# Tuning a minibinder against an SRPBCC family protein

The starting design is an 81-residue, three-helix minibinder that rests against a helix and neighbouring loops of an SRPBCC family protein from an Acidobacteriota bacterium.

Target sequence: MNDDLVIRRSRTIAAPVAEVWALMAAPANLERAHPFCRRNVVQVWPGAEARDSIEYYNGLVLNRRFRSWLDGVGYDLEIGRGSGKDAEVRWRVEPAATGALLAIEIRPDLARIRPRWPAWLRRLVLRRIIASQLGKYLDAVLQGFDHCITTGQPVRRNQFGPHPLFSPA

Starting binder: HSESDEESYARLKAELRKFFFAQLDEFYEANGPDDDEALLRALEKVAAFAEELAKKYGSEPVDEVGEFVVDEVDEELDRRR

The two are predicted to dock like this:
Amino acid sequence: MNDDLVIRRSRTIAAPVAEVWALMAAPANLERAHPFCRRNVVQVWPGAEARDSIEYYNGLVLNRRFRSWLDGVGYDLEIGRGSGKDAEVRWRVEPAATGALLAIEIRPDLARIRPRWPAWLRRLVLRRIIASQLGKYLDAVLQGFDHCITTGQPVRRNQFGPHPLFSPA
Amino acid sequence: HSESDEESYARLKAELRKFFFAQLDEFYEANGPDDDEALLRALEKVAAFAEELAKKYGSEPVDEVGEFVVDEVDEELDRRR
Repeated sequence: MNDDLVIRRSRTIAAPVAEVWALMAAPANLERAHPFCRRNVVQVWPGAEARDSIEYYNGLVLNRRFRSWLDGVGYDLEIGRGSGKDAEVRWRVEPAATGALLAIEIRPDLARIRPRWPAWLRRLVLRRIIASQLGKYLDAVLQGFDHCITTGQPVRRNQFGPHPLFSPA
Repeated sequence: HSESDEESYARLKAELRKFFFAQLDEFYEANGPDDDEALLRALEKVAAFAEELAKKYGSEPVDEVGEFVVDEVDEELDRRR
């Protein structure tokens, strides 16, 4: 039984790759660009040993631990509660015909999050709930980065709608 | 082996199916079909019940029955969308 699921969303932003990367590489960028982020606290930044935390508006705190950092291209990280790994996340930016394509992938590890659940139930939840919810999450984050980059204005709480798992109304 | 094994499997399947569909019915009676948070809470109850059934029948029988029952649930979720 395969519990692996990849949720990927992308958005073309009307700005050069260098501008998208500049935001991605800025310390505490989630406080300006992430619609569900209440606080983004940096411990180590930037680079392949970067670490920070995101506190969501519902009080959930996840820690990010970077594992690769490719200047101008993207980075890979692990995210989870405390020292745990609840998901792997990949950010990539590349040139597009009308600007830059920003893409984010999440690989949730529901087996680690819900180890006592039967595999048949974890697969149902992944397909029916988690994929949809994380897709909506990523779309809102991408809209936030687009807004921040193209207008220069920080993103407000739930600017693109609330999220029941991170920032309810 | 004996008919009691088939009877045990049938009883386990009936217990899981009944509980699972009761949680779905309760979910749909109280919530909109797109309320994924409420659906997750309903499925967490199913996980807890499956754990209790595993104490009674063993994990392997529950996994076998669960694979069958979850396919029925998957079809029902599509039907109700």

Residues numbered above 100 are the target's, and all mutations are in the binder. Binder helix 2 lies along a hydrophobic strip formed by W117, W120, L121, L124, V125 and I129, while helices 1 and 3 help surround W120. The binder's acidic side chains pair with target arginines: E44 with R114, E51 with R116, E67 with R123, D74 with R127 and R128, and D78 with R128.

All structures and binding effects here are computed, and none has been tested experimentally. Each step mutates the parent sequence, meaning the best design so far.

## Step 1: D36V and E37L

Versus the starting design, the D36V/E37L variant is predicted to be the stronger binder. On helix 2, D36 touches I129 and hydrogen bonds to Q133. Valine gives up that bond and rests against Q133 and P164, while L37 only grazes P164 and L165.

Nonpolar side chains may suit this corner better than acids, but the interface also shifts elsewhere. Binder F20 reaches L121, D63 hydrogen bonds to W120, and L43 trades L121, L124 and V125 for W117. Both mutations are carried forward.

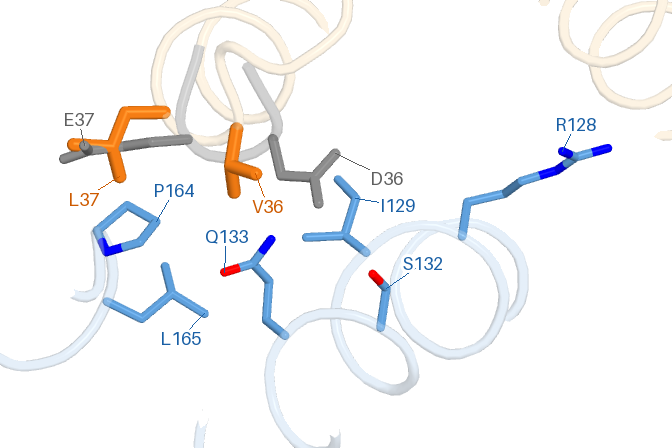
D36V and E37L near target I129, Q133, P164 and L165, with old side chains gray, new ones orange and target residues blue. Only one of the repeated predictions is pictured each time, with dashes for its possible hydrogen bonds; the description keeps to bonds found in a majority of the models.

## Step 2: L43F and D74S

With L43F and D74S, the binder is expected to bind the target far more avidly. In the middle of helix 2, L43 reaches only W117, whereas phenylalanine spans W117, L121, L124, V125 and I129. Neighbouring E44 also gains a hydrogen bond to W117.

On helix 3, serine loses the salt bridge and backbone hydrogen bond between D74 and R128. The larger ring filling the hydrophobic strip seems the likelier source of the gain, though the mutations are not tested separately. Both join the parent sequence.

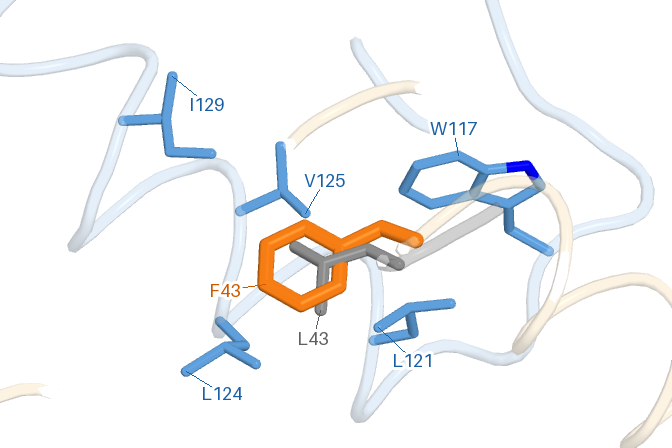
L43F among target W117, L121, L124, V125 and I129.

## Step 3: E44S and S74A

Carrying E44S and S74A, the binder is predicted to bind much worse than the parent sequence. E44 lies against R114 and W117, forming a salt bridge with the first and a hydrogen bond with the second. The short serine keeps neither bond, and the F20–W120 contact and E51–R116 salt bridge disappear too. Position 74 makes little contact either way, so I suspect E44S. The parent stays.

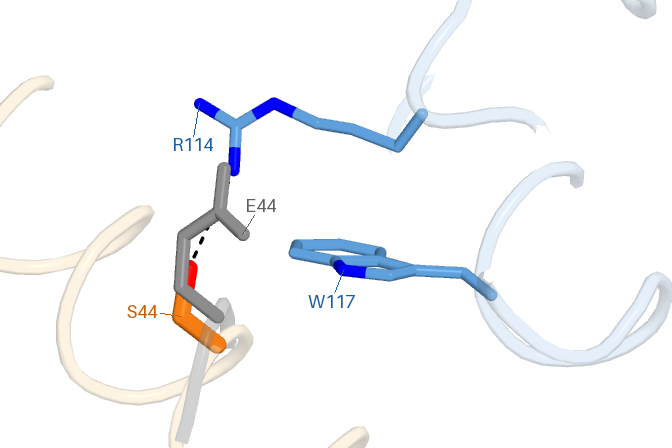
E44S beside target R114 and W117.

## Step 4: E44Y and E67Q

Against the parent sequence, the E44Y/E67Q variant is modelled as much the weaker binder. Tyrosine still leans on W117 but loses the hydrogen bond and the pairing with R114. On helix 3, glutamine has roughly the shape of E67 without its charge, and it only skims W120 and R123. Removing acids that face arginines is a plausible cause, and neither mutation is kept.

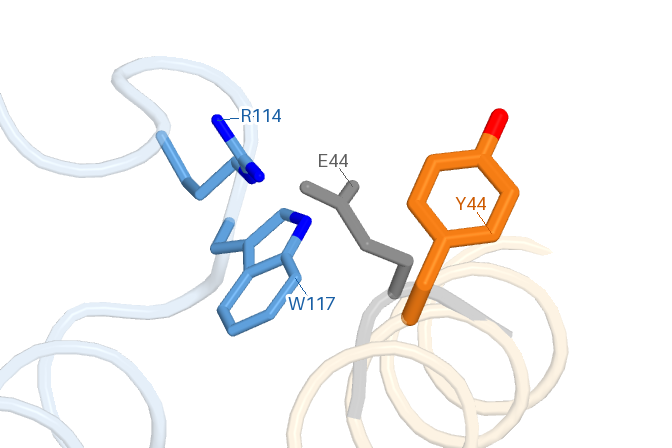
E44Y beside target R114 and W117.

## Step 5: E51Y and S74V

With E51Y and S74V, predicted binding is far less avid. On helix 2, tyrosine gives up the E51 salt bridge to R116 and finds no lasting partner. V74, like serine, hardly reaches L124 or R128. Binder F20 also leaves W120, and L77 leaves R128, so the added bulk appears to buy nothing. The pair is dropped.

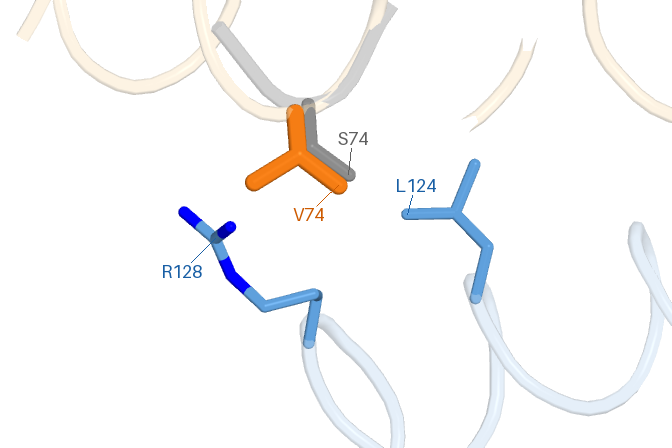
S74V near target L124 and R128.

## Step 6: E67I and D78L

Carrying E67I and D78L, the binder is expected to bind worse than the parent sequence. These helix 3 acids lose their salt bridges to R123 and R128, and their hydrophobic replacements only brush the target. Binder V46 also loses L121. A new V73–L124 contact and an S74–R128 hydrogen bond apparently fail to compensate, so the parent stands.

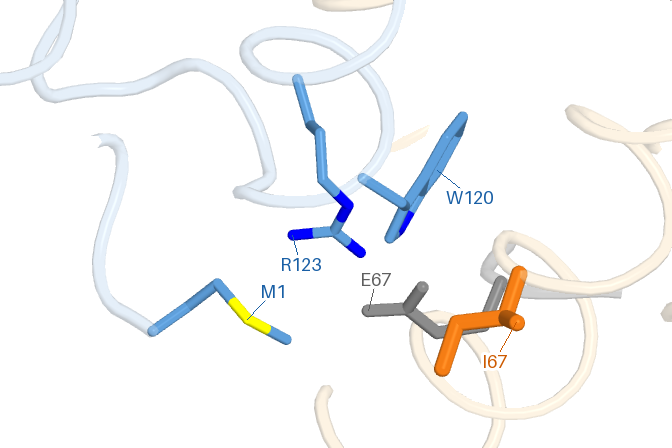
E67I near target W120 and R123.

## Step 7: L40V and E44L

Versus the parent sequence, the L40V/E44L variant is computed to be a far weaker binder. V40 keeps the helix 2 contact with I129, and L44 still touches W117, but the R114 salt bridge and W117 hydrogen bond are gone. As with tyrosine, hydrophobic contact at position 44 seems a poor substitute for the carboxylate. Neither mutation is retained.

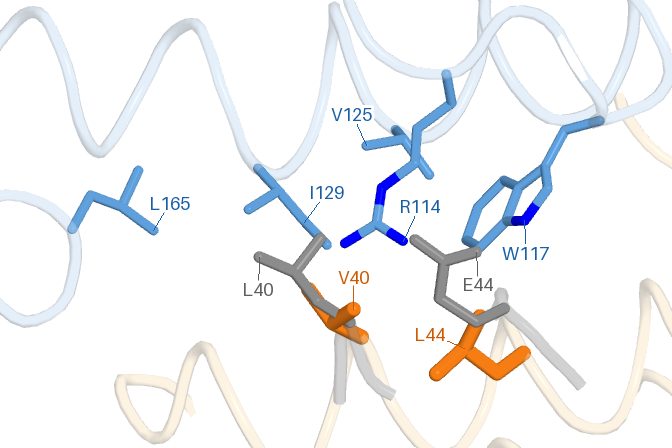
E44L and L40V with target R114, W117, V125 and I129.

## Step 8: E67D and R81Q

With E67D and R81Q, the binder is predicted to bind the target about as before. Aspartate loses the close contact with W120 but preserves the R123 salt bridge, suggesting that charge matters more than length here. The terminal R81 is only loosely near R128, so glutamine has little to lose. Elsewhere, V62 gains a backbone hydrogen bond to W120 and F43 loses W117. The parent sequence is unchanged.

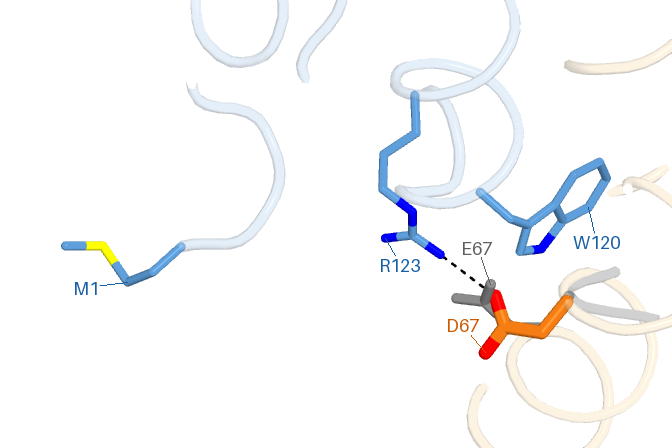
E67D near target W120 and R123.

## Step 9: L37M and G66P

Carrying L37M and G66P, the binder is modelled as binding far worse than the parent sequence. Methionine stays as peripheral to P164 and L165 as leucine. Proline touches W120 more than glycine does, but F20 loses W120 and L121, and A50 loses W120.

Proline lacks the backbone NH that a helix uses for hydrogen bonding, so it may distort helix 3 and the fit around W120. Both mutations are discarded.

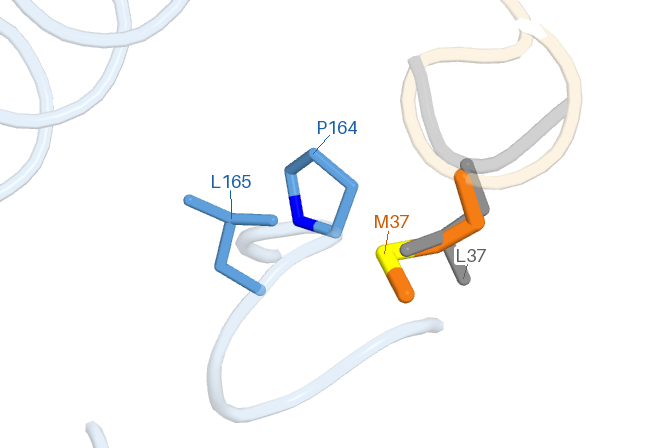
L37M near target P164 and L165.

## Step 10: F43S and D63K

Compared with the parent sequence, the F43S/D63K variant is predicted to be the weaker binder. Serine retains W117 and V125 but cannot match the ring's reach to L121, L124 and I129. On helix 3, lysine loses the hydrogen bond and close fit of D63 with W120. Either loss could matter, despite new contacts from binder F20 and V36. The parent is kept.

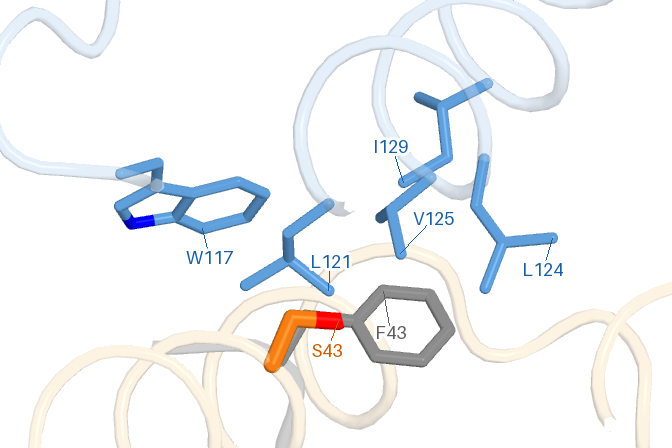
F43S among target W117, L121, L124, V125 and I129.

## Step 11: L40F and V70W

With L40F and V70W, the binder is expected to bind much less avidly. F40 adds V125 and I130 to the existing I129 contact, while W70 on helix 3 meets W120 and L124 just as valine does. Meanwhile, V46 loses L121, A50 loses W120, and the E51–R116 salt bridge breaks. The larger rings may wedge that part of helix 2 away from the target. Neither goes forward.

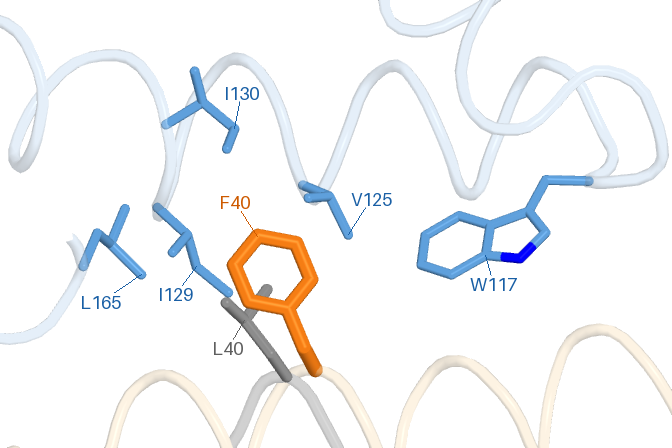
L40F with target W117, V125, I129, I130 and L165.

## Step 12: E51D and L77N

Carrying E51D and L77N, the binder is computed to bind worse than the parent sequence. D51 keeps the charge but loses R116, probably because it is too short, in contrast to aspartate at position 67. Near the end of helix 3, polar asparagine loses the contact that L77 makes with R128. Either could explain the result, and both are dropped.

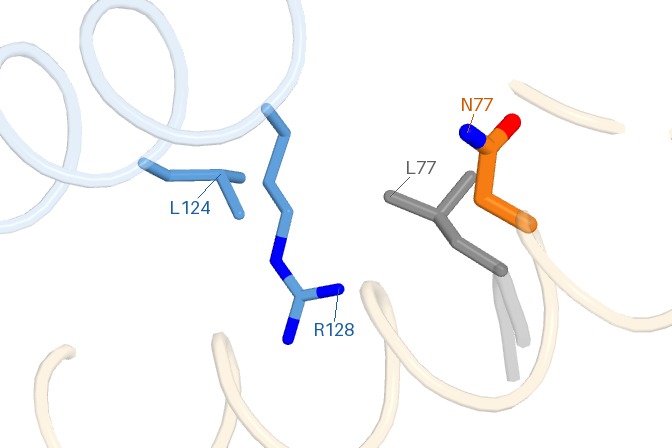
L77N near target L124 and R128.

## Step 13: L40M and F43G

Versus the parent sequence, the L40M/F43G variant is predicted to be far weaker. Methionine keeps I129 and extends to W117 and L126, but glycine leaves only glancing contact where the ring sat. Glycine is also a poor helix former, so a gap and a looser helix 2 may outweigh the contacts gained by binder F20, V36 and V73. The parent remains.

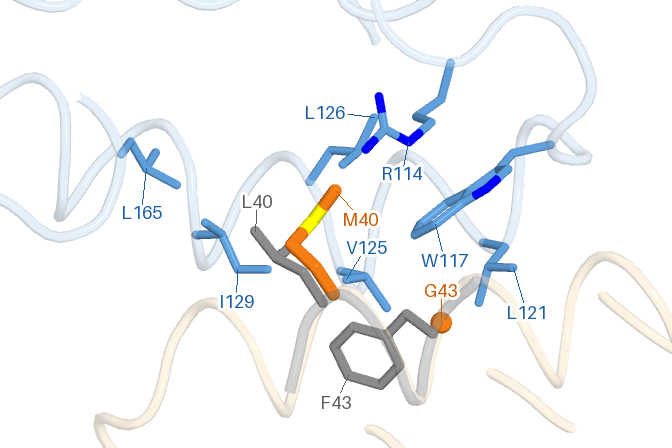
L40M and F43G with target W117, L121, V125, L126 and I129.

## Step 14: L39N and E51K

With L39N and E51K, modelled binding is much less avid. On helix 2, asparagine largely gives up the hydrophobic contact of L39 with I129. Lysine replaces the acidic partner of R116 with a like charge and makes no stable contact. Both look chemically mismatched, though their effects cannot be separated, and neither is kept.

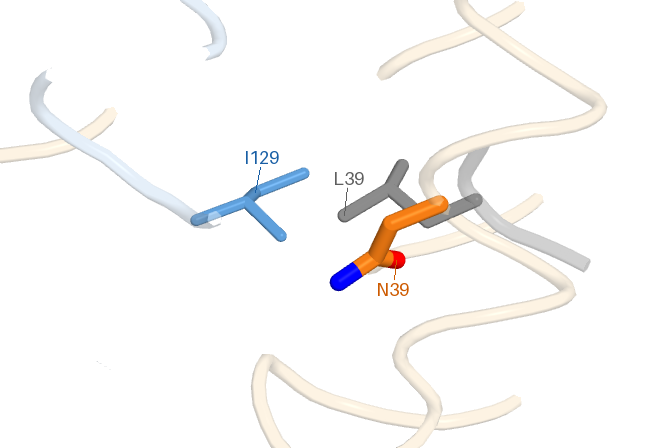
L39N beside target I129.

## Step 15: E44L and A50L

Carrying E44L and A50L, the binder is predicted to bind far worse than the parent sequence. L44 again loses the polar bonds to R114 and W117. Farther along helix 2, L50 touches P118 and W120 as alanine already does, while F20 loses L121 and F43 loses W117 and L121. Crowding may add to the cost of removing E44. The pair is not adopted.

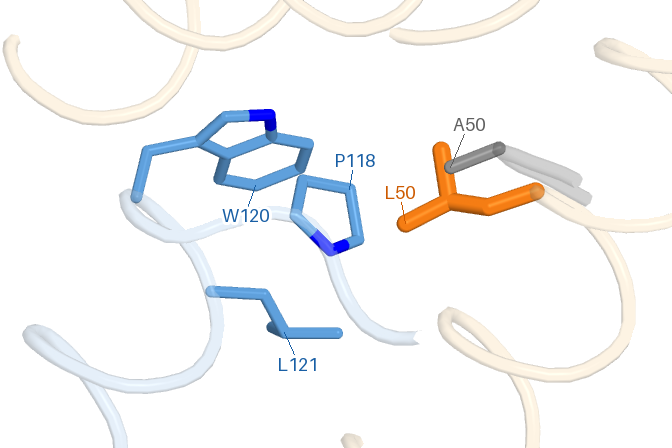
A50L near target P118, W120 and L121.

## What this target wants from a binder

The best design is the one from step 2, carrying D36V, E37L, L43F and D74S. It is predicted to bind far better than the start, and its interface is modelled with confidence.

Final binder: HSESDEESYARLKAELRKFFFAQLDEFYEANGPDDVLALLRAFEKVAAFAEELAKKYGSEPVDEVGEFVVDEVSEELDRRR

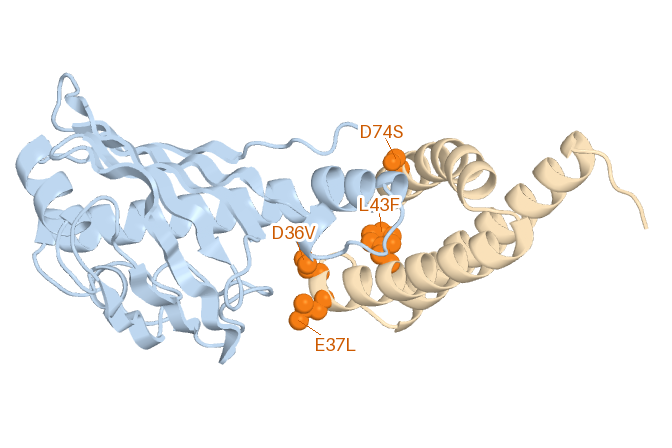
The final complex, with the target pale blue, the binder pale orange and the mutated side chains as orange spheres.

Because the mutations come in pairs, preferences at single positions are inferences. The predictions favor a hydrophobic centre, with aromatic F43 spanning the strip from W117 to I129 and aliphatic L39 and L40 against I129. Binder L16, F20, V46, A50 and V70 surround W120, with D63 supplying a hydrogen bond. Nonpolar residues at 36 and 37 appear to suit the edge near P164.

Around that centre, the predictions favor acids facing the target's arginines: glutamate at 44 for R114 and at 51 for R116, either acid at 67 for R123, and D78 alongside nonpolar L77 for R128. The acid at 74 seems dispensable. They disfavor removing the other salt bridges, shrinking F43, making 39 or 77 polar, putting proline in helix 3, and adding bulk at 40, 50 or 70, where smaller side chains already reach the target.